The target is precorrin-2 dehydrogenase from an unclassified member of the Spirochaetota.

Target sequence: MKLYPAMLRISDRRAIVIGGGSVALRKIKDLLECGALITVIAPRIHEAVHELAALYPDKIEIINRTYKRGDCAGAAVVFSATDDEGVNREVFKEAREHNIFINAVDDPQNCTFFVPSWFNRGGLIVAVSTSGESPALAARIRRDIESMVPESIADTLEALEKTRILLTGDSEFATLTSPQRGSLLTRIVNNDELLRELVQCYSSGSLKSFIKDLLSNAASSGSGLLE

Starting nanobody (VHH), numbered sequentially along the chain: QVQLVETGGGLVQPGGSLRLSCAASGFTFSKYAFGWARQVPGKGLEWVSYILRDGDTFYQDSVKGRFTISRDNAKSTVYLQMNSLKPEDTAVYYCATGDVKSRKSRGRASWGQGTQVTVSS

A model of the two together, with the target as the first chain:
Amino acid sequence: MKLYPAMLRISDRRAIVIGGGSVALRKIKDLLECGALITVIAPRIHEAVHELAALYPDKIEIINRTYKRGDCAGAAVVFSATDDEGVNREVFKEAREHNIFINAVDDPQNCTFFVPSWFNRGGLIVAVSTSGESPALAARIRRDIESMVPESIADTLEALEKTRILLTGDSEFATLTSPQRGSLLTRIVNNDELLRELVQCYSSGSLKSFIKDLLSNAASSGSGLLE
Amino acid sequence: QVQLVETGGGLVQPGGSLRLSCAASGFTFSKYAFGWARQVPGKGLEWVSYILRDGDTFYQDSVKGRFTISRDNAKSTVYLQMNSLKPEDTAVYYCATGDVKSRKSRGRASWGQGTQVTVSS
């Protein structure tokens, strides 16, 4: 694969969107969901973009003019979402000069990163890429995977995260080493019965006692829970 | 004078449901977009959902499938139906709206005073 799959942390980072149409609107909605600070630059702005900016004035800034050189300054990422090929190339040129990640929508030759078809369910992120060969197939596969993921996955992830925090932050577990904590979590995840019990105990407020009992049984039996 | 008043909060057990209402006055309701944000104890304010003038909606991933935003233009009211509530949904919930007249510069969102939602066993 000629692409490196990565999750970008852009919360509270500047994202620049060049363009104000329906394509730009979709990018703005996604960026807002990721917590980005969004600057939209276009001479014509879709009504829904104005509505979002009015609702989220601390997140979305609108600059109602055409792109000018220098507009990419300070950006973590840039989306070029205009139907003006000249503007798209100028934006790419500026972003490349400053090593800023740029996606020119539907123009893979002017991209330094690609956006997959993705969903987030309670912290589980699934991203599907066909490396630009078929966005429609990527979207279909993403929908198929999304329908296969149980609604309970969010609860499961939450219970596992709370367990990890408990193991690292509570004095009753202070003697566990990092490998021991990892081994315990891996064993829970790979045992369907333990995983169901973990989620049950988290939901009922008995997570700590569940973990204590699990460790006590492992210690007295000499089992591999801490292996 | 723009006024937003949230109601419908309260105490509910995990897995339960609540319906929040945001009654709006002092402006032409149908010309505005609305959103819900929440302030979680020990954390900052986080966006939850929005509904645009044409009825287009959006939800933060942590509430997708559980929460439904809607609007009733005849009653000048925005709703948030919250199902399958979890302890982490515990927060003060705020309704917000924005004036789209300020297309050239940032407007300022108008906020309600909030309603408390507590999800606890």

All structures here are computed rather than measured, as is every judgment of whether a mutation strengthens, weakens or preserves binding.

A109→V enlarges a CDR3 alanine that rests against target P57. The predicted effect is a tighter hold on the target than the starting design has. V109 still meets P57, and its extra methyl groups may cover the proline ring more fully. Other contacts shift too: binder R103 gains a hydrogen bond to target H50, while binder R106 loses one to the backbone of P57 and binder D61 leaves target N120. This variant becomes the template, the design on which further mutations are made.

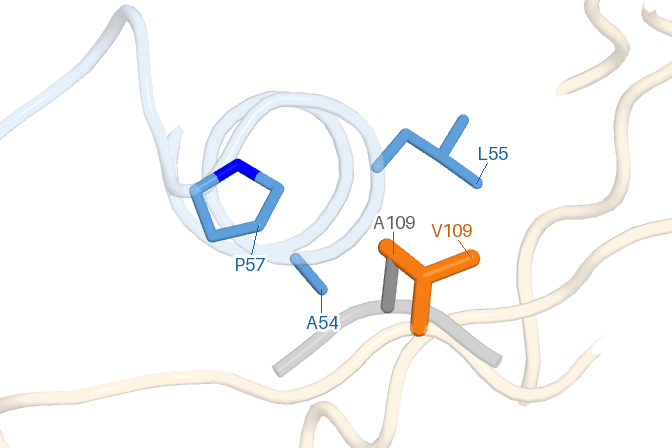
Close-up of A109→V, with the old side chain in gray, the new one in orange and target A54, L55 and P57 in blue. Each close-up shows one of several predicted models, with close polar atoms joined by dashes; the text follows the consensus of the predictions, so the two can differ.

L52→M replaces a CDR2 leucine that lies against target E51. Per the model, the mutation probably lowers affinity by a large margin. No reliable pose emerges, so the methionine's contacts are unknown. One possibility is that a long, flexible chain fits this spot less well than a compact, branched one. L52 stays.

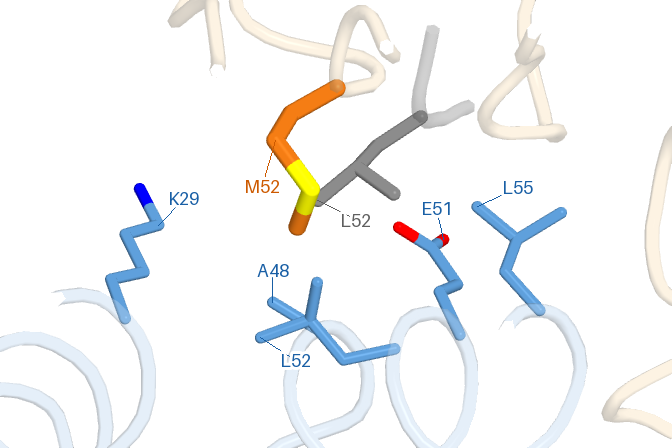
L52→M with target K29, A48, E51, L52 and L55.

R53→E reverses the charge of a CDR2 arginine that lies against target E47 and E51, forming a salt bridge with E47 and a backbone hydrogen bond to E51. Next to the template, this variant is predicted to bind far worse. It cannot be placed on the target with confidence. The likely cause is repulsion between the new carboxylate and the target's glutamates, and the mutation is dropped.

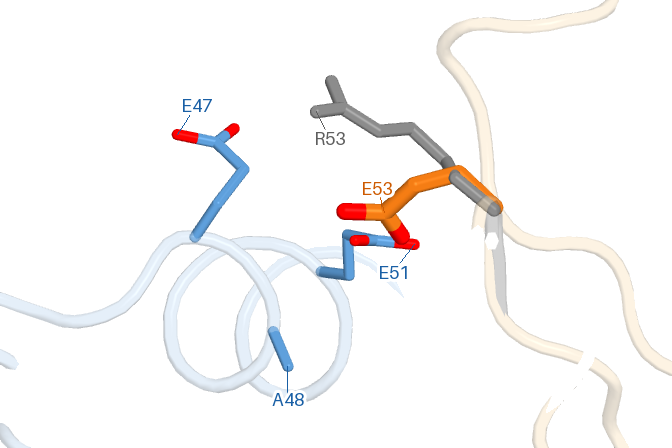
R53→E laid onto the template's pose, with target E47, A48 and E51.

G35→W puts the largest side chain on a CDR1 glycine that only grazes target L55. With it in place, the target is expected to be engaged far worse than by the template. The model finds no convincing complex. There is probably too little room for an indole between the body of the nanobody and the target helix, and G35 is retained.

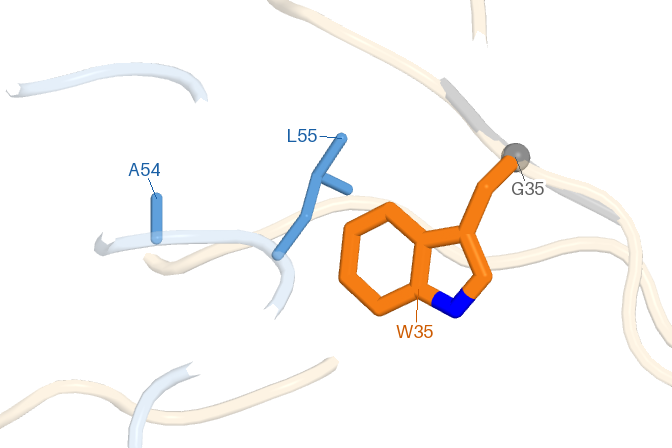
G35→W laid onto the template's pose, with target A54 and L55.

G98→P changes a CDR3 glycine in light contact with target A54 and L55. The computed effect is a much looser hold. The variant has no dependable pose. Proline adds bulk and restricts the backbone, and either could disturb a loop that passes this close to the target. The template keeps G98.

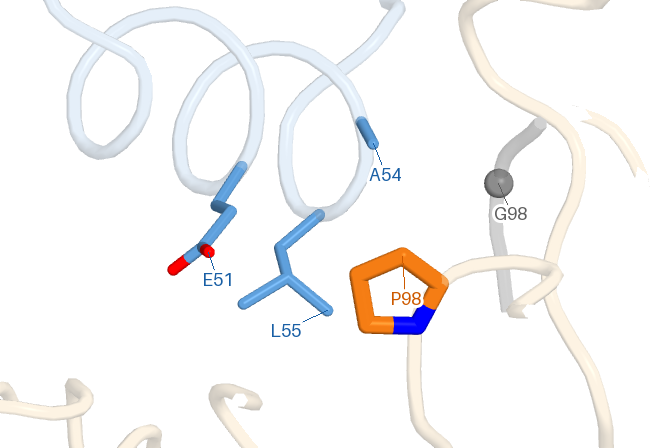
G98→P with target E51, A54 and L55.

F58→L exchanges a CDR2 aromatic ring, which sits against target E33, for a smaller aliphatic group. The model suggests that this lowers affinity. L58 still touches E33, and binder L52 picks up a contact with target L52, so the contacts alone do not explain the decline. A broad, flat ring may simply cover the glutamate's side chain better. The mutation is not kept.

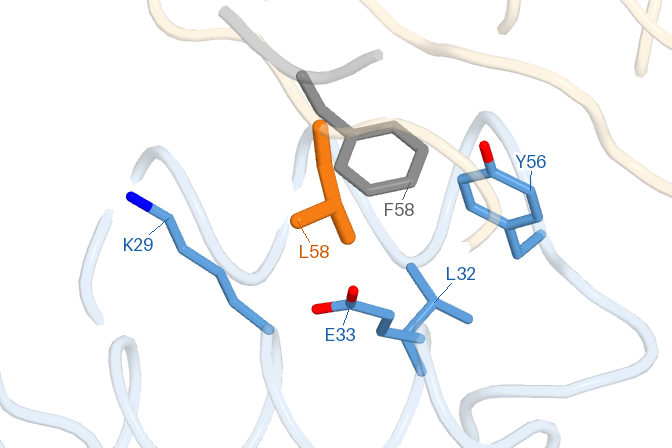
F58→L with target K29, L32, E33 and Y56.

V100→L lengthens a CDR3 side chain that rests on target E51. Compared with the template, the variant is predicted to bind worse. L100 keeps that contact, but the hydrogen bond from binder R103 to target H50 disappears. The longer side chain may nudge the loop out of position while gaining nothing itself. V100 stays.

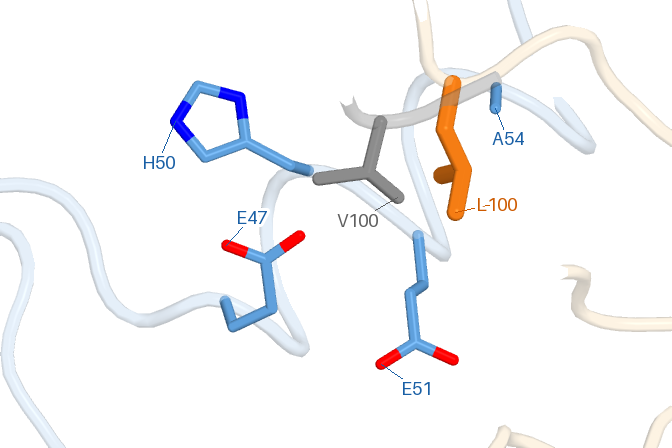
V100→L with target E47, H50, E51 and A54.

A33→P alters a CDR1 alanine that touches target E51 and L55. With proline there, the modelled binder engages the target better than the template does. P33 has the same partners, while binder L52 now reaches target A48 and binder S105 meets target E61. The ring plausibly adds a little nonpolar surface against the helix and steadies CDR1. This variant, carrying both V109 and P33, becomes the template.

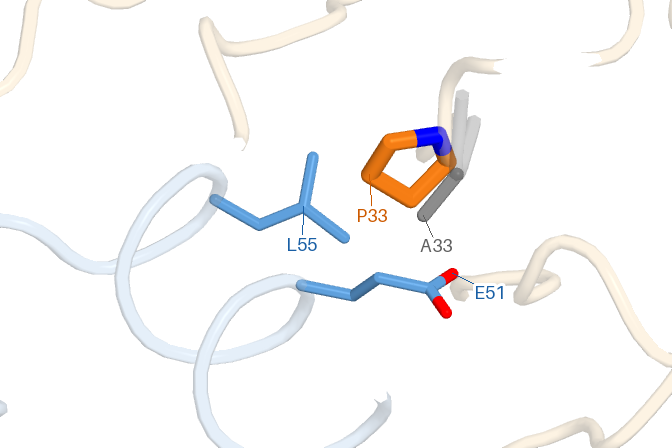
A33→P with target E51 and L55.

G98→R places a long, charged side chain on the CDR3 glycine that brushes target A54 and L55. The predicted result is a far looser hold on the target. No trustworthy pose is found. Since proline and arginine are chemically so different and both fare badly, the position probably needs glycine's small size or its backbone freedom. The template is unchanged.

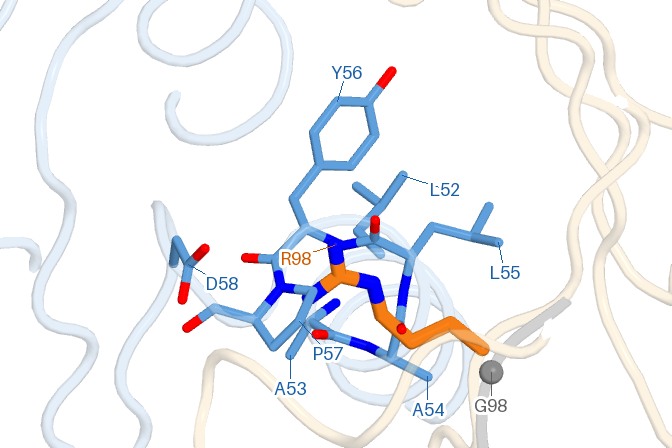
G98→R laid onto the template's pose, with target L52, A53, A54, L55, Y56, P57 and D58.

Y50→W enlarges a CDR2 aromatic that lies against target L52, L55 and Y56. Per the model, this probably leaves affinity about where it is. W50 keeps those partners, reaches target K29 and forms a hydrogen bond to Y56, but binder R53 loses the salt bridge to target E51 that it has in this template. The gains and the loss may cancel, and this largely hydrophobic patch seems to accept either ring. The template keeps Y50.

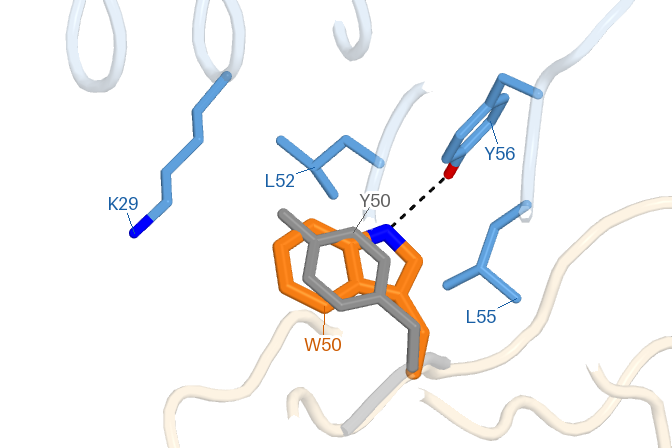
Y50→W with target K29, L52, L55 and Y56.

R53→L removes the charge from the CDR2 arginine, which at this stage forms salt bridges with target E47 and E51, besides packing against E51 and making a backbone hydrogen bond to it. The variant is predicted to bind about as well as the template. L53 retains the packing and the backbone bond, but the salt bridges are gone. Binder R103 also loses its hydrogen bond to target H50, and binder D61 comes near the like-charged target E33. Together with R53→E, this suggests that avoiding a negative charge here matters more than supplying a positive one. R53 is retained.

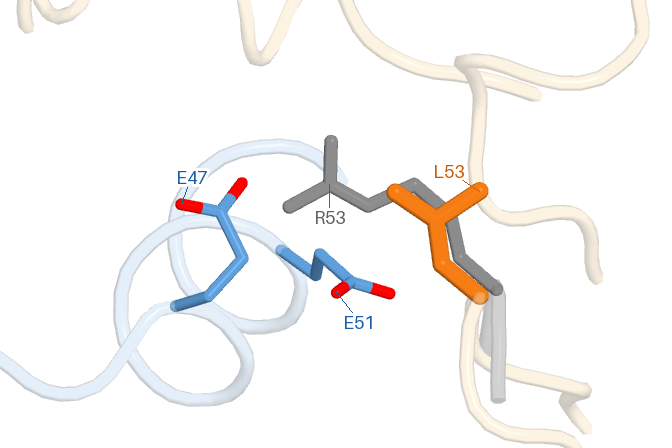
R53→L with target E47 and E51.

L52→M is made again, now in the P33 template, where the CDR2 leucine touches target A48 and E51. With methionine in place, the target is expected to be engaged far worse. This time there is a pose, in which M52 keeps both partners and adds target L52. The contacts do not account for the drop, but the same result in two backgrounds points to a preference for leucine's shape or lower flexibility. The mutation is dropped.

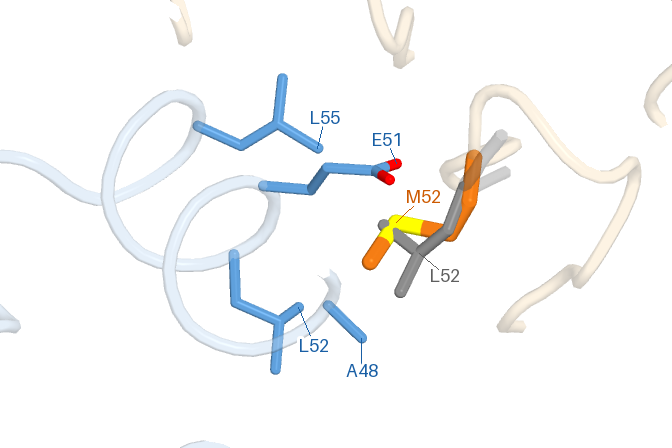
L52→M with target A48, E51, L52 and L55.

F58→I and V100→K are made together, at the CDR2 ring that touches target E33 and the CDR3 valine that touches target E51. Their predicted effect is a much weaker hold. The complex is too uncertain to read contacts from, and the loss cannot be assigned to either mutation. It is consistent with the single variants, in which losing the ring at 58 and lengthening the side chain at 100 are each unfavorable. A lysine near the target's glutamates does not rescue the pair, and neither mutation is kept.

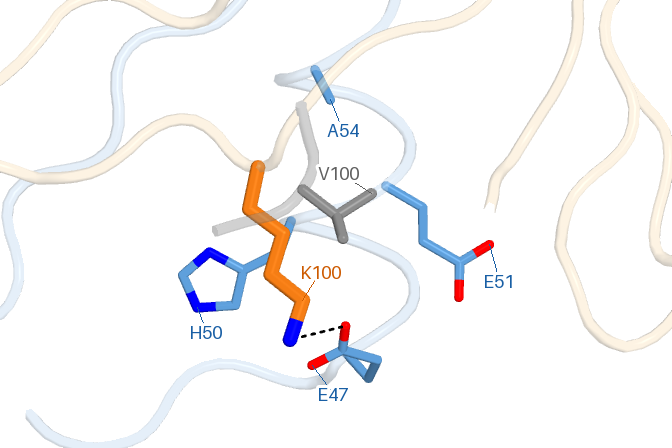
V100→K with target E47, H50, E51 and A54.

P33→I and G35→L both add bulk in CDR1, where the proline meets target E51 and L55 and the glycine just reaches L55. According to the model, the pair probably lowers affinity sharply. No credible pose results. Crowding at position 35 would agree with G35→W, but giving up the favorable proline could also contribute, and the two are not separated. The template stays as it is.

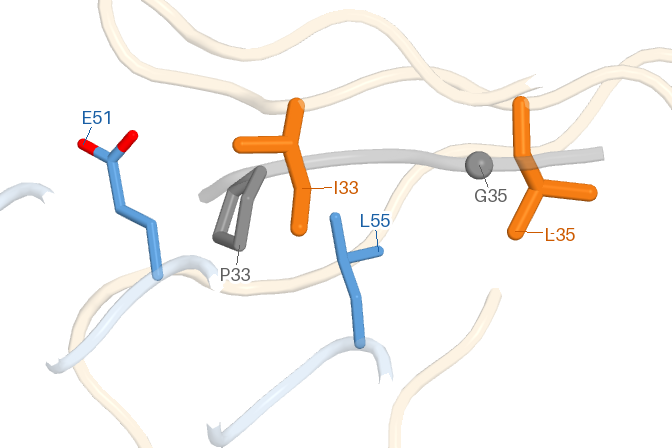
P33→I and G35→L with target E51 and L55.

F58→W and K101→S combine a larger ring at the CDR2 position that touches target E33 with a shorter side chain at a CDR3 position that has no lasting target contact. Next to the template, this variant is predicted to bind better. W58 stays against E33 and adds a hydrogen bond to it, presumably through the indole NH, while S101 makes no consistent contact either. Binder R53 loses its salt bridge to target E51, and binder S105 leaves target E61. The new hydrogen bond is a plausible source of the gain, but neither mutation is tested alone, and S101 could act through the shape or charge of its loop. Both are carried forward.

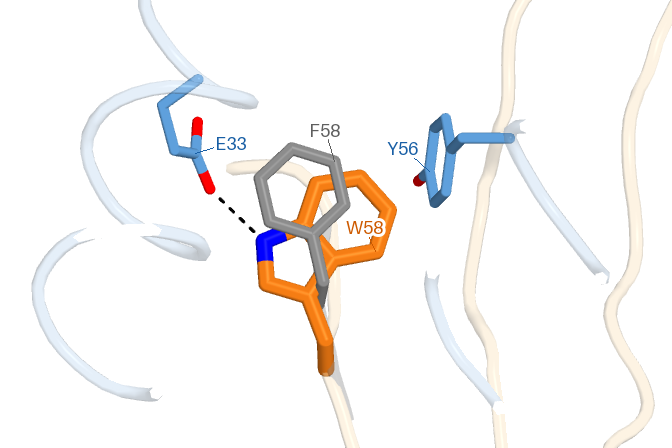
F58→W with target E33 and Y56.

The best design overall carries A33→P, F58→W, K101→S and A109→V. It has a confidently modelled interface and is predicted to bind far better than the starting nanobody.

Final sequence: QVQLVETGGGLVQPGGSLRLSCAASGFTFSKYPFGWARQVPGKGLEWVSYILRDGDTWYQDSVKGRFTISRDNAKSTVYLQMNSLKPEDTAVYYCATGDVSSRKSRGRVSWGQGTQVTVSS

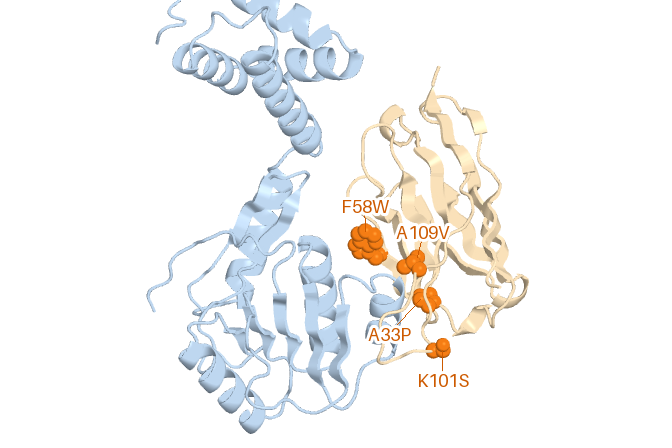
The whole final complex, with the target in pale blue, the binder in pale orange and the side chains that differ from the start as orange spheres.

The predictions favor a binder that fits closely along the target helix running from E47 to L55 and the loop just after it. Aromatic side chains at binder positions 47 and 50 cover target L55 and Y56, with tyrosine and tryptophan about equal at 50. Compact nonpolar residues do well around them: proline at 33 against target E51 and L55, leucine at 52 against A48 and E51, valine at 100 against E51, and valine at 109 against P57.

The polar contacts in the best model are complementary. Binder R53 and R103 pair with target E47, R103 also hydrogen-bonds to target H50, and binder D56 pairs with target K29, although 56 and 103 are never varied. Position 53 tolerates a neutral leucine. Position 58 appears to need a broad aromatic against target E33, and the best design uses a tryptophan that also hydrogen-bonds to it.

The predictions argue against an acidic residue at 53, methionine at 52, a longer side chain at 100, an aliphatic residue at 58, and replacing the glycines at 35 and 98, where the binder seems to have little room to spare.